Mutating a nanobody against a LytR/AlgR family regulator

The target was a LytR/AlgR family response regulator transcription factor from Aliarcobacter, or possibly one domain of it. Its site combined strand residues with neighbouring loops, mixing aromatic and aliphatic side chains with charged ones. All structures and binding outcomes here were computed, and none came from an assay.

Target sequence: MNLKKILQRISIYKEEKNISKKILGKVSDKIYLVETDEIFYIKADLDEIIIRTKDNFVYAKKKIGDIEEILKDKNFFRVHRSYIVNVDKIKSIKSIEQSKLEIFFNGIDEFIVSSKDGAKDFREYLDKKSI

Starting nanobody, 124 residues: QVQLVESGGGLVQTGDSLRLSCAASGRTSSILRMGWFRQAPGKERELVAAINAGGGSTYYADFAKGRFTISRDNAKNMLYLRMSSLKPEDTAVYYCAAFAADRALYGDNEFNYWGQGTQVTVSS

Structure prediction before any mutation:
């Protein structure tokens, strides 16, 4: 492979890293395209998910495990079998009894309570991402 | 806050049908999953059926499958339970329940608002 082809592949690779993902969902009878950086958290709701944005609860016909896989290269983390959080939207984290975490977001009022196992895994994740 | 008020309970005979209703009021835009529970005297409260926020997915307890239908009307903030082929063992207080995304989002035990209940009595 010559040098020009190598440089072209590096440039294409950098552009693909910046591609914004969109998730199709609904609010009432309206269709929304949700950018991943609009997402605060994702909640399982039977066979569907709920995507929390600043102003909306957007419903999508996807399983939480499938959306977790779609978001694996973004700064999202599954803190409970029913919740994925956007780490970039977290304001603060509070340790509580039973080794769980309360996770607060900048811009919405509700907070998520992790599972015990989710809290353990999330602490390890945050330690690896520090600095 | 969210308030839930059930109606439609009463005395019926074995084999009858009955439709329960639940009116939601208050911060209804934050209501997500809804469900029906029941509690017979001396027994633990048990889930009957649940429906997700959009109404596209449902869950039924084994005793309810094929006989009960949960539905919701988000425009009217109503939850329904249509019960058919009623049996004496269906006698219980039936509770409307909702999960609303208000302050704390706890895991799988996610119903944080409850109605006062409506009595259903099925005579033999």
């Amino acid at each position: 492979m010559n040098l020009k082809k190598i440089l072209q592949r590096i440039s294409i690779y950098k552009e693909e890293k910046n591609i914004s993902k969109k998730i199709l969902g609904k609010v009432s009878d309206k269709i929304y395209l949700v950018e991943t950086d609009e997402i605060f958290y994702i909640k399982a709701d039977l066979d569907e998910i709920i995507i929390r944005t600043k102003d909306n609860f957007v419903y999508a016909k996807k399983k939480i495990g499938d959306i977790e896989e779609i978001l694996k290269d973004k700064n999202f983390f599954r803190v409970h079998r029913s919740y994925i959080v956007n780490v970039d939207k977290i304001k603060s984290i509070k340790s509580i009894e039973q080794s769980k975490l309360e996770i607060f977001f900048n811009g919405i009022d509700e907070f998520i309570v992790s599972s015990k196992d989710g809290a353990k895994d999330f602490r390890e994740y945050l330690d690896k991402k520090s600095i | 806050q969210v308030q839930l008020v059930e109606s439609g309970g009463g005395l019926v005979q074995t084999g009858d049908s009955l439709r329960l209703s639940c009116a939601a009021s208050g911060r209804t835009s934050s209501i997500l999953r809804m469900g029906w529970f029941r509690q017979a005297p001396g027994k633990e409260r048990e889930l009957v059926a649940a429906i997700n926020a959009g109404g596209g997915s449902t869950y039924y307890a084994d005793f309810a499958k094929g006989r009960f239908t949960i539905s919701r009307d988000n425009a009217k903030n109503m939850l329904y339970l249509r019960m058919s082929s009623l049996k004496p063992e269906d006698t219980a207080v039936y509770y409307c329940a909702a999960f609303a995304a208000d302050r704390a989002l706890y895991g799988d035990n996610e119903f944080n608002y409850w109605g006062q209940g409506t009595q259903v009595t099925v005579s033999s």

Numbering runs sequentially along each chain, with no antibody scheme. At the start, the binder's CDR1 and CDR2 lay against the target stretch from K43 to Y59, while CDR3 paired its backbone with target F111 and V113. Every mutation was in the binder, and each mutant was compared with the parent sequence, the best design up to that point.

With A101V in CDR3, the binder was predicted to bind more tightly. Alanine had touched only target F57, whereas valine also reached target E110, and binder S57 gained contact with target E48. The extra methyl groups probably filled space beside the aromatic ring. This mutant became the parent sequence.

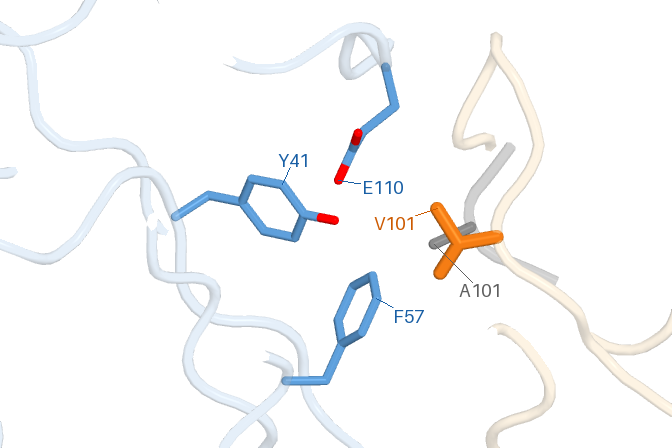
A101V beside target Y41, F57 and E110, with the old side chain gray, the new one orange and target residues blue. Each close-up shows one of several predicted models, with close polar atoms joined by dashes; the text goes by what most predictions agree on, which may be fewer bonds.

Predicted affinity for R33M with S57M fell sharply. In CDR1, R33 had formed a salt bridge with target D45 and rested on L46, though close to the like charge of K43. In CDR2, S57 had touched target L46 and E48 and hydrogen-bonded to the D47 backbone. Methionine could replace neither polar interaction, but no reliable pose emerged to show which loss mattered.

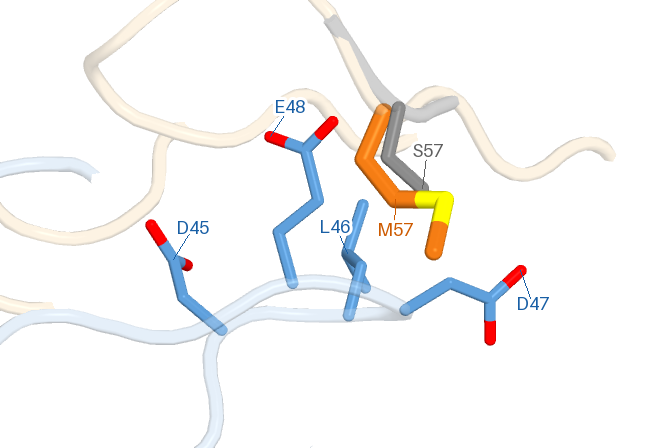
S57M laid onto the parent's pose, near target D45, L46, D47 and E48.

As a variant of the parent sequence, F99Y with R103S was a weaker predicted binder. Tyrosine still lay against target K43. Serine kept the backbone pairing with target F111 but lost arginine's packing on it. That loss may have been the cost, although the added hydroxyl at 99 could not be excluded.

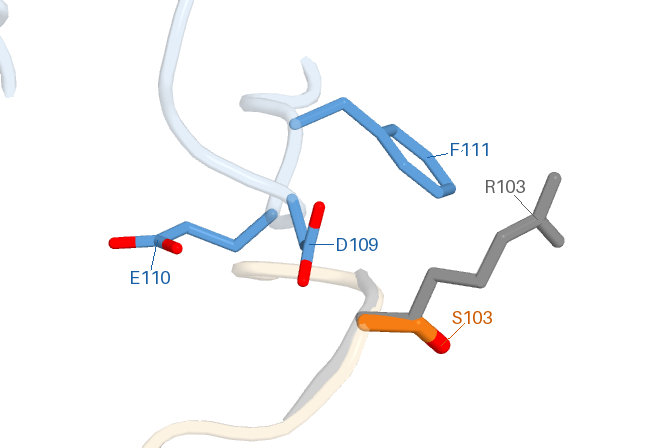
R103S beside target D109, E110 and F111.

With A53P and G56I in CDR2, modelled binding was looser. Proline kept contact with target Y59 but lost the backbone hydrogen bond to D45, consistent with its lack of an amide hydrogen. Isoleucine only grazed target K61, as glycine had grazed E48. Binder N52 also shifted its packing from target D45 to E48.

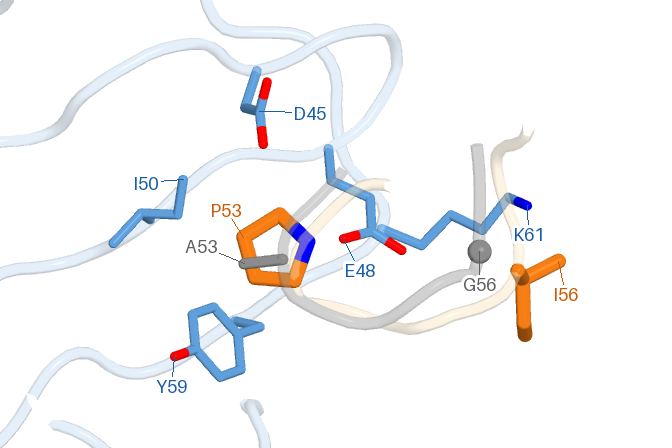
A53P and G56I among target D45, E48, I50, Y59 and K61.

Predicted affinity for V101N dropped steeply. Valine's packing on target F57 and E110 gave way to a model with no dependable placement. Asparagine is similar in size, so the likely problem was a polar amide where the F57 ring favored hydrocarbon.

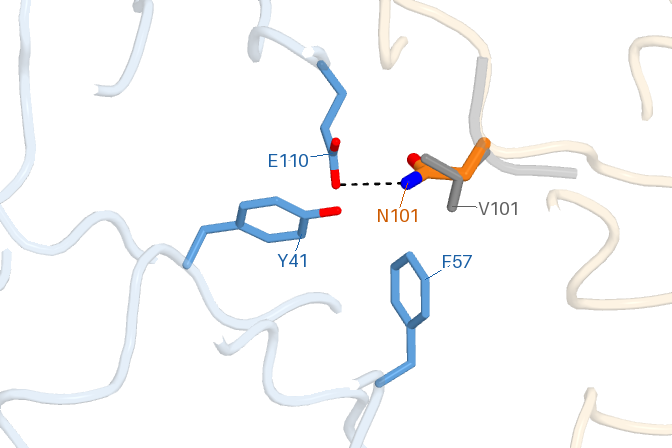
V101N beside target Y41, F57 and E110.

L105R, in CDR3, made a far weaker predicted binder. Leucine had nestled among target Y41, Y83, E110 and I112 while its backbone paired with F111 and V113. The mutant could not be placed with confidence. Burying a charge in this largely hydrophobic pocket was presumably costly, even with a glutamate nearby.

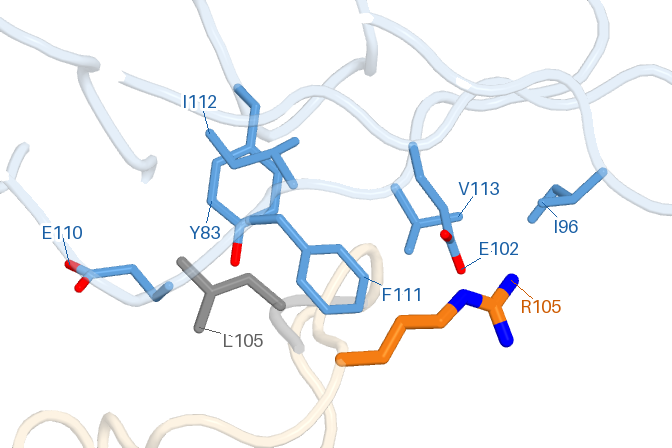
L105R laid onto the parent's pose, near target Y83, E110, F111, I112 and V113.

With A53S and G107A, the binder was expected to hold the target more tightly. Serine stayed on target Y59, though the backbone bond to D45 was absent. In CDR3, glycine had hardly touched the target, whereas alanine packed on H80 and Y83 and made backbone hydrogen bonds to H80 and V113. The binder's own E110 gained a salt bridge with target K43 and a hydrogen bond to S82, while binder N52 and L105 lost some packing. The contacts pointed toward A107, but neither mutation was tested alone. Both were carried forward.

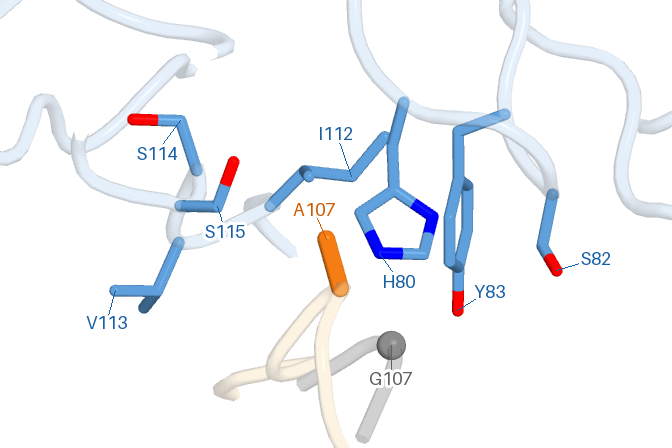
G107A beside target H80, S82, Y83 and V113.

Predicted affinity for L105R, tried on this new parent sequence, again fell sharply. Leucine had still packed on target Y41, E110 and I112, and arginine again yielded no credible pose. The added contacts nearby evidently could not offset it.

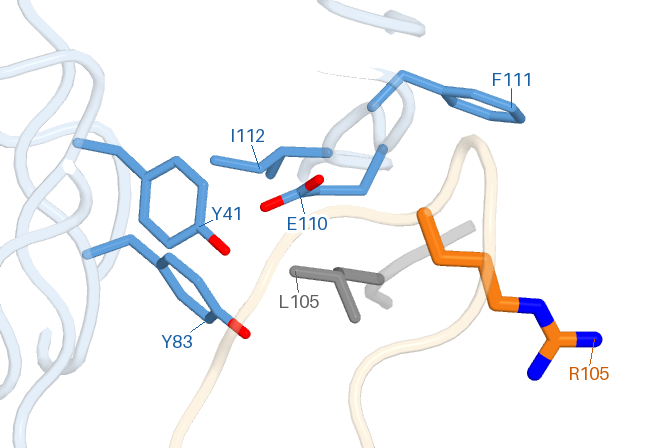
L105R laid onto the updated parent's pose, near target Y41, Y83, E110, F111 and I112.

A107P was predicted to be about as effective a binder as the parent sequence. Proline gave up alanine's backbone bonds to target H80 and V113, but kept the packing on H80 and Y83 and added I112. Binder D108 and E110 lost contacts too. Extra packing and rigidity may have balanced these losses. Alanine was retained.

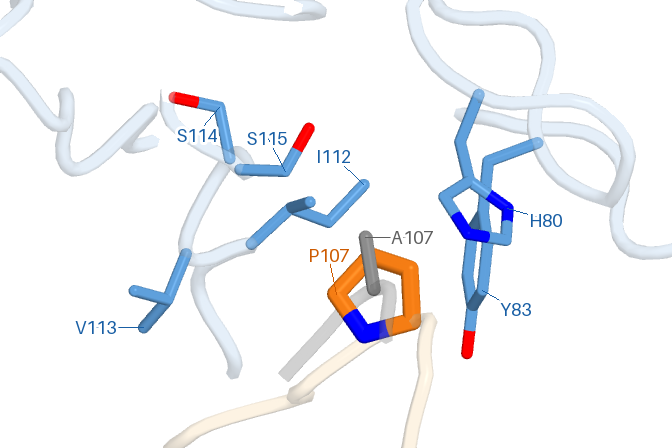
A107P beside target H80, Y83, I112 and V113.

With S53F and R103D, computed binding was much looser. Despite its size, phenylalanine scarcely reached target Y59, and binder A50 and S57 lost contact with target L46, suggesting that CDR2 had been displaced. Aspartate kept the backbone pairing with target F111 but not the packing, and put a negative charge near target D109 and E110. Either mutation could have been responsible.

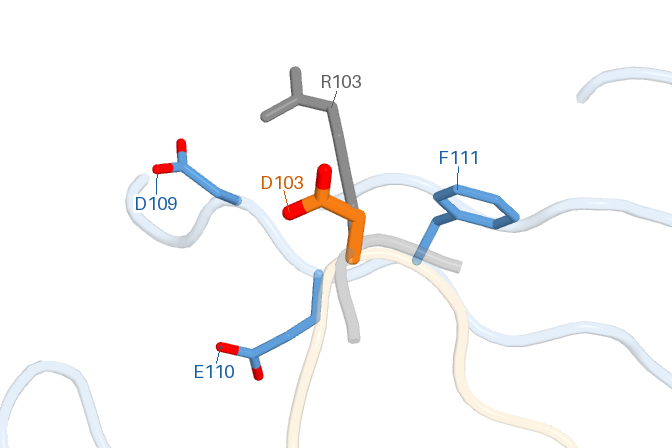
R103D beside target D109, E110 and F111.

Predicted affinity for T58F, F99N and V101H together went far down. Binder T58 had only brushed target L46, but F99 had packed on K43, and V101 on F57 and E110. With no trustworthy pose, the effects could not be separated, though a polar residue at 101 recalled V101N.

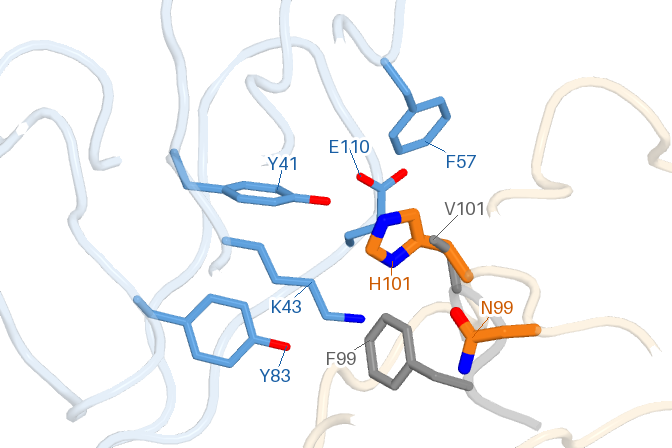
V101H and F99N near target Y41, K43, F57, Y83 and E110.

The mutant combining G56E, T58I and L105I was a stronger predicted binder. Glutamate formed a salt bridge with target K61, which glycine had only grazed, despite the nearby negative charge of E48. I58 remained at the fringe of target L46. I105 kept the backbone pairing and the packing on target E110 and I112, and traded Y41 for Y83. Binder N52 regained contact with target D45 and L46, while binder R33 and E110 lost their salt bridges to D45 and K43. No mutation could be credited alone, and all three entered the parent sequence.

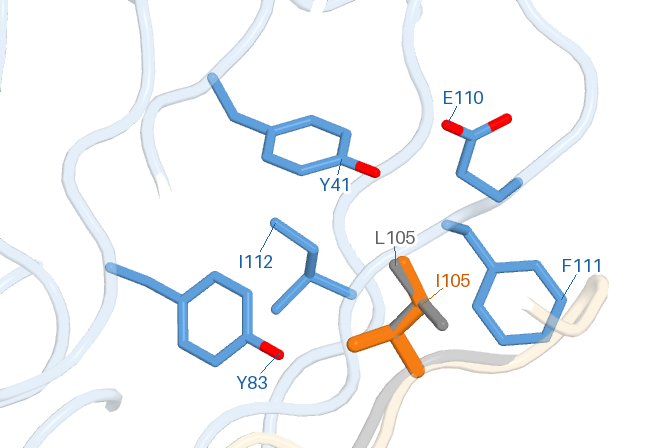
L105I among target Y41, Y83, E110, F111 and I112.

With Y106E in CDR3, the binder was predicted to bind more loosely. Glutamate still touched target V113, but a charged group is probably a poorer partner for valine than an aromatic ring. Farther away, binder S53 lost the hydrogen bonds it made to target D45 in this parent, and E56 lost its bridge to K61, although R33 recovered its bridge to D45.

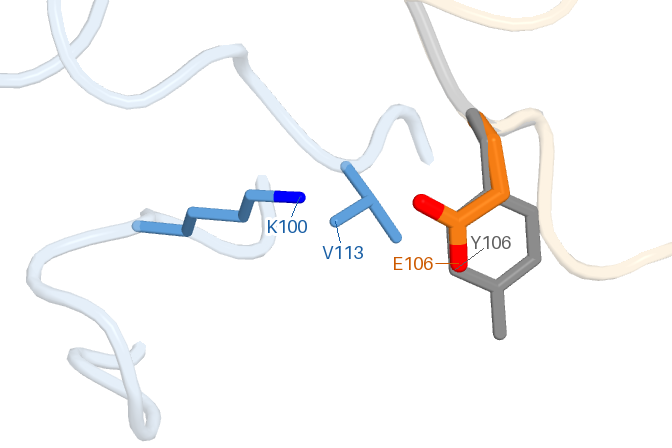
Y106E beside target K100 and V113.

Predicted affinity for F99V was much lower. Phenylalanine had lain against target K43, whereas valine made no lasting contact. The pose shifted, with binder A50 leaving target L46 and N52 leaving D45. The large ring apparently helped set the position of the whole nanobody.

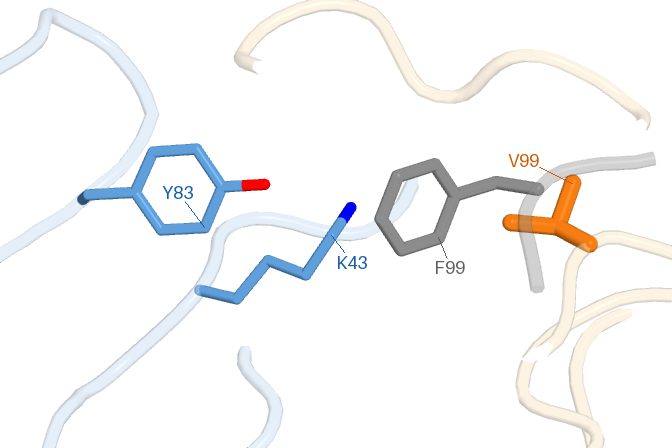
F99V near target K43 and Y83.

A50G, S53A and D102F together gave a weaker predicted binder. Glycine lost most of alanine's contact with target L46. A53 kept the backbone bond to target D45 and packed on Y59, but lacked serine's hydroxyl bond to D45. F102 found no stable partner, where aspartate had skimmed target E110. Binder R103 also came off target F111, so several small losses may have added up.

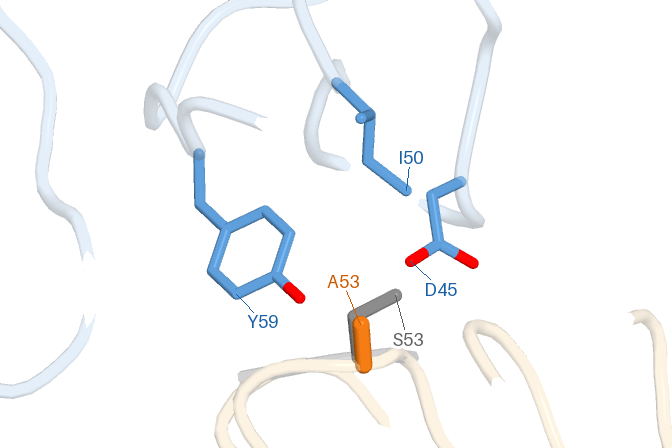
S53A beside target D45, I50 and Y59.

With E56H and I105W, modelled binding loosened greatly. Histidine lost the salt bridge to target K61. Tryptophan lost isoleucine's packing and backbone pairing, and only skirted target F111 and V113. It was probably too bulky for the pocket, though the lost bridge may have contributed.

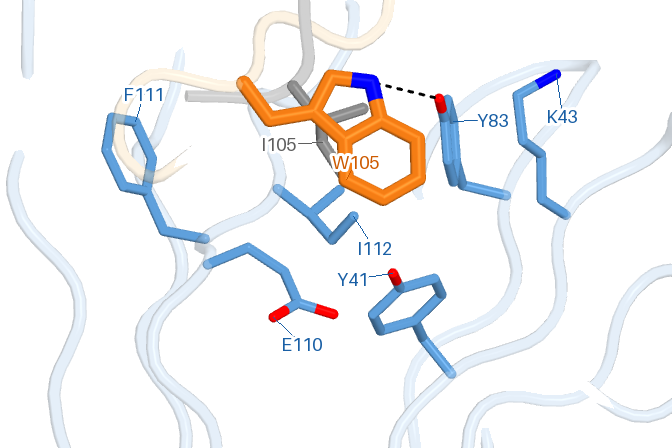
I105W among target Y41, K43, Y83, E110, F111 and I112.

Predicted affinity for L32V, E56D and Y106L together dropped steeply. Binder L32 had been only marginally in touch with target K43 and I50, E56 had paired with K61, and Y106 had covered V113. All three replacements were smaller and might have fallen short of their partners, but no reliable pose was available to check this.

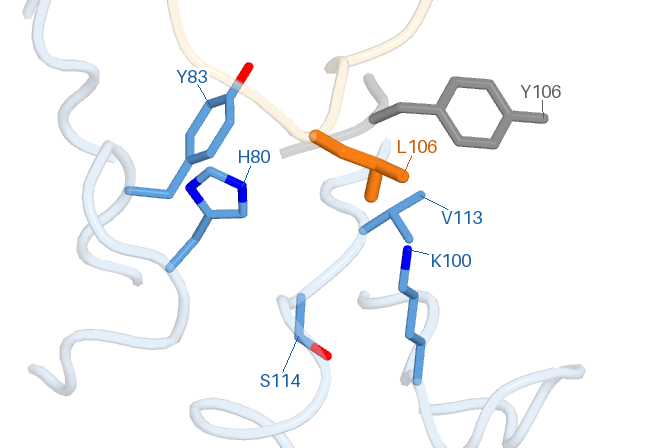
Y106L near target H80, Y83, K100, V113 and S114.

The best design overall carried A53S, G56E, T58I, A101V, L105I and G107A. It was predicted to bind far better than the starting nanobody, with a confidently modelled interface.

Final sequence: QVQLVESGGGLVQTGDSLRLSCAASGRTSSILRMGWFRQAPGKERELVAAINSGGESIYYADFAKGRFTISRDNAKNMLYLRMSSLKPEDTAVYYCAAFAVDRAIYADNEFNYWGQGTQVTVSS

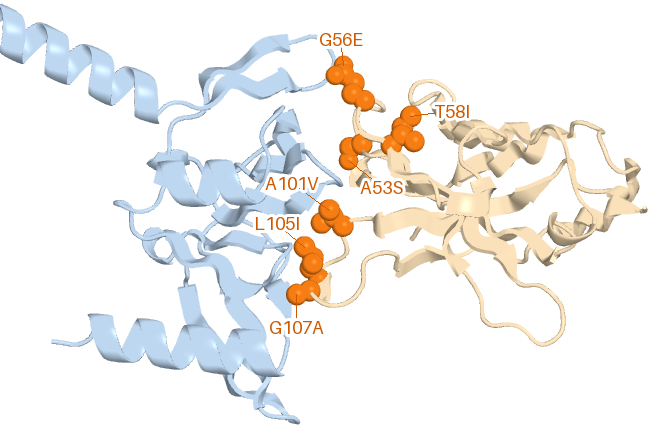
The whole final complex, with the target pale blue, the binder pale orange and side chains that differ from the start as orange spheres.

The predictions favored a CDR3 that paired its backbone with target F111 and V113 and packed hydrophobic side chains around that pairing. Binder position 105 suited leucine or isoleucine against target I112, 101 valine against F57, 99 phenylalanine against K43, and 106 tyrosine over V113. Alanine or proline fitted at 107, beside target H80 and Y83. Single mutations argued against arginine at 105, asparagine at 101, valine at 99 and glutamate at 106.

On evidence from combined mutations only, the predictions also favored keeping binder R103 on target F111, R33 and A50 on L46, small polar residues at 53 and 57 along the D45 to E48 stretch, and glutamate at 56 facing K61. Bulky residues at 53 or 105 and short ones at 103 appeared only in mutants with weaker predicted binding.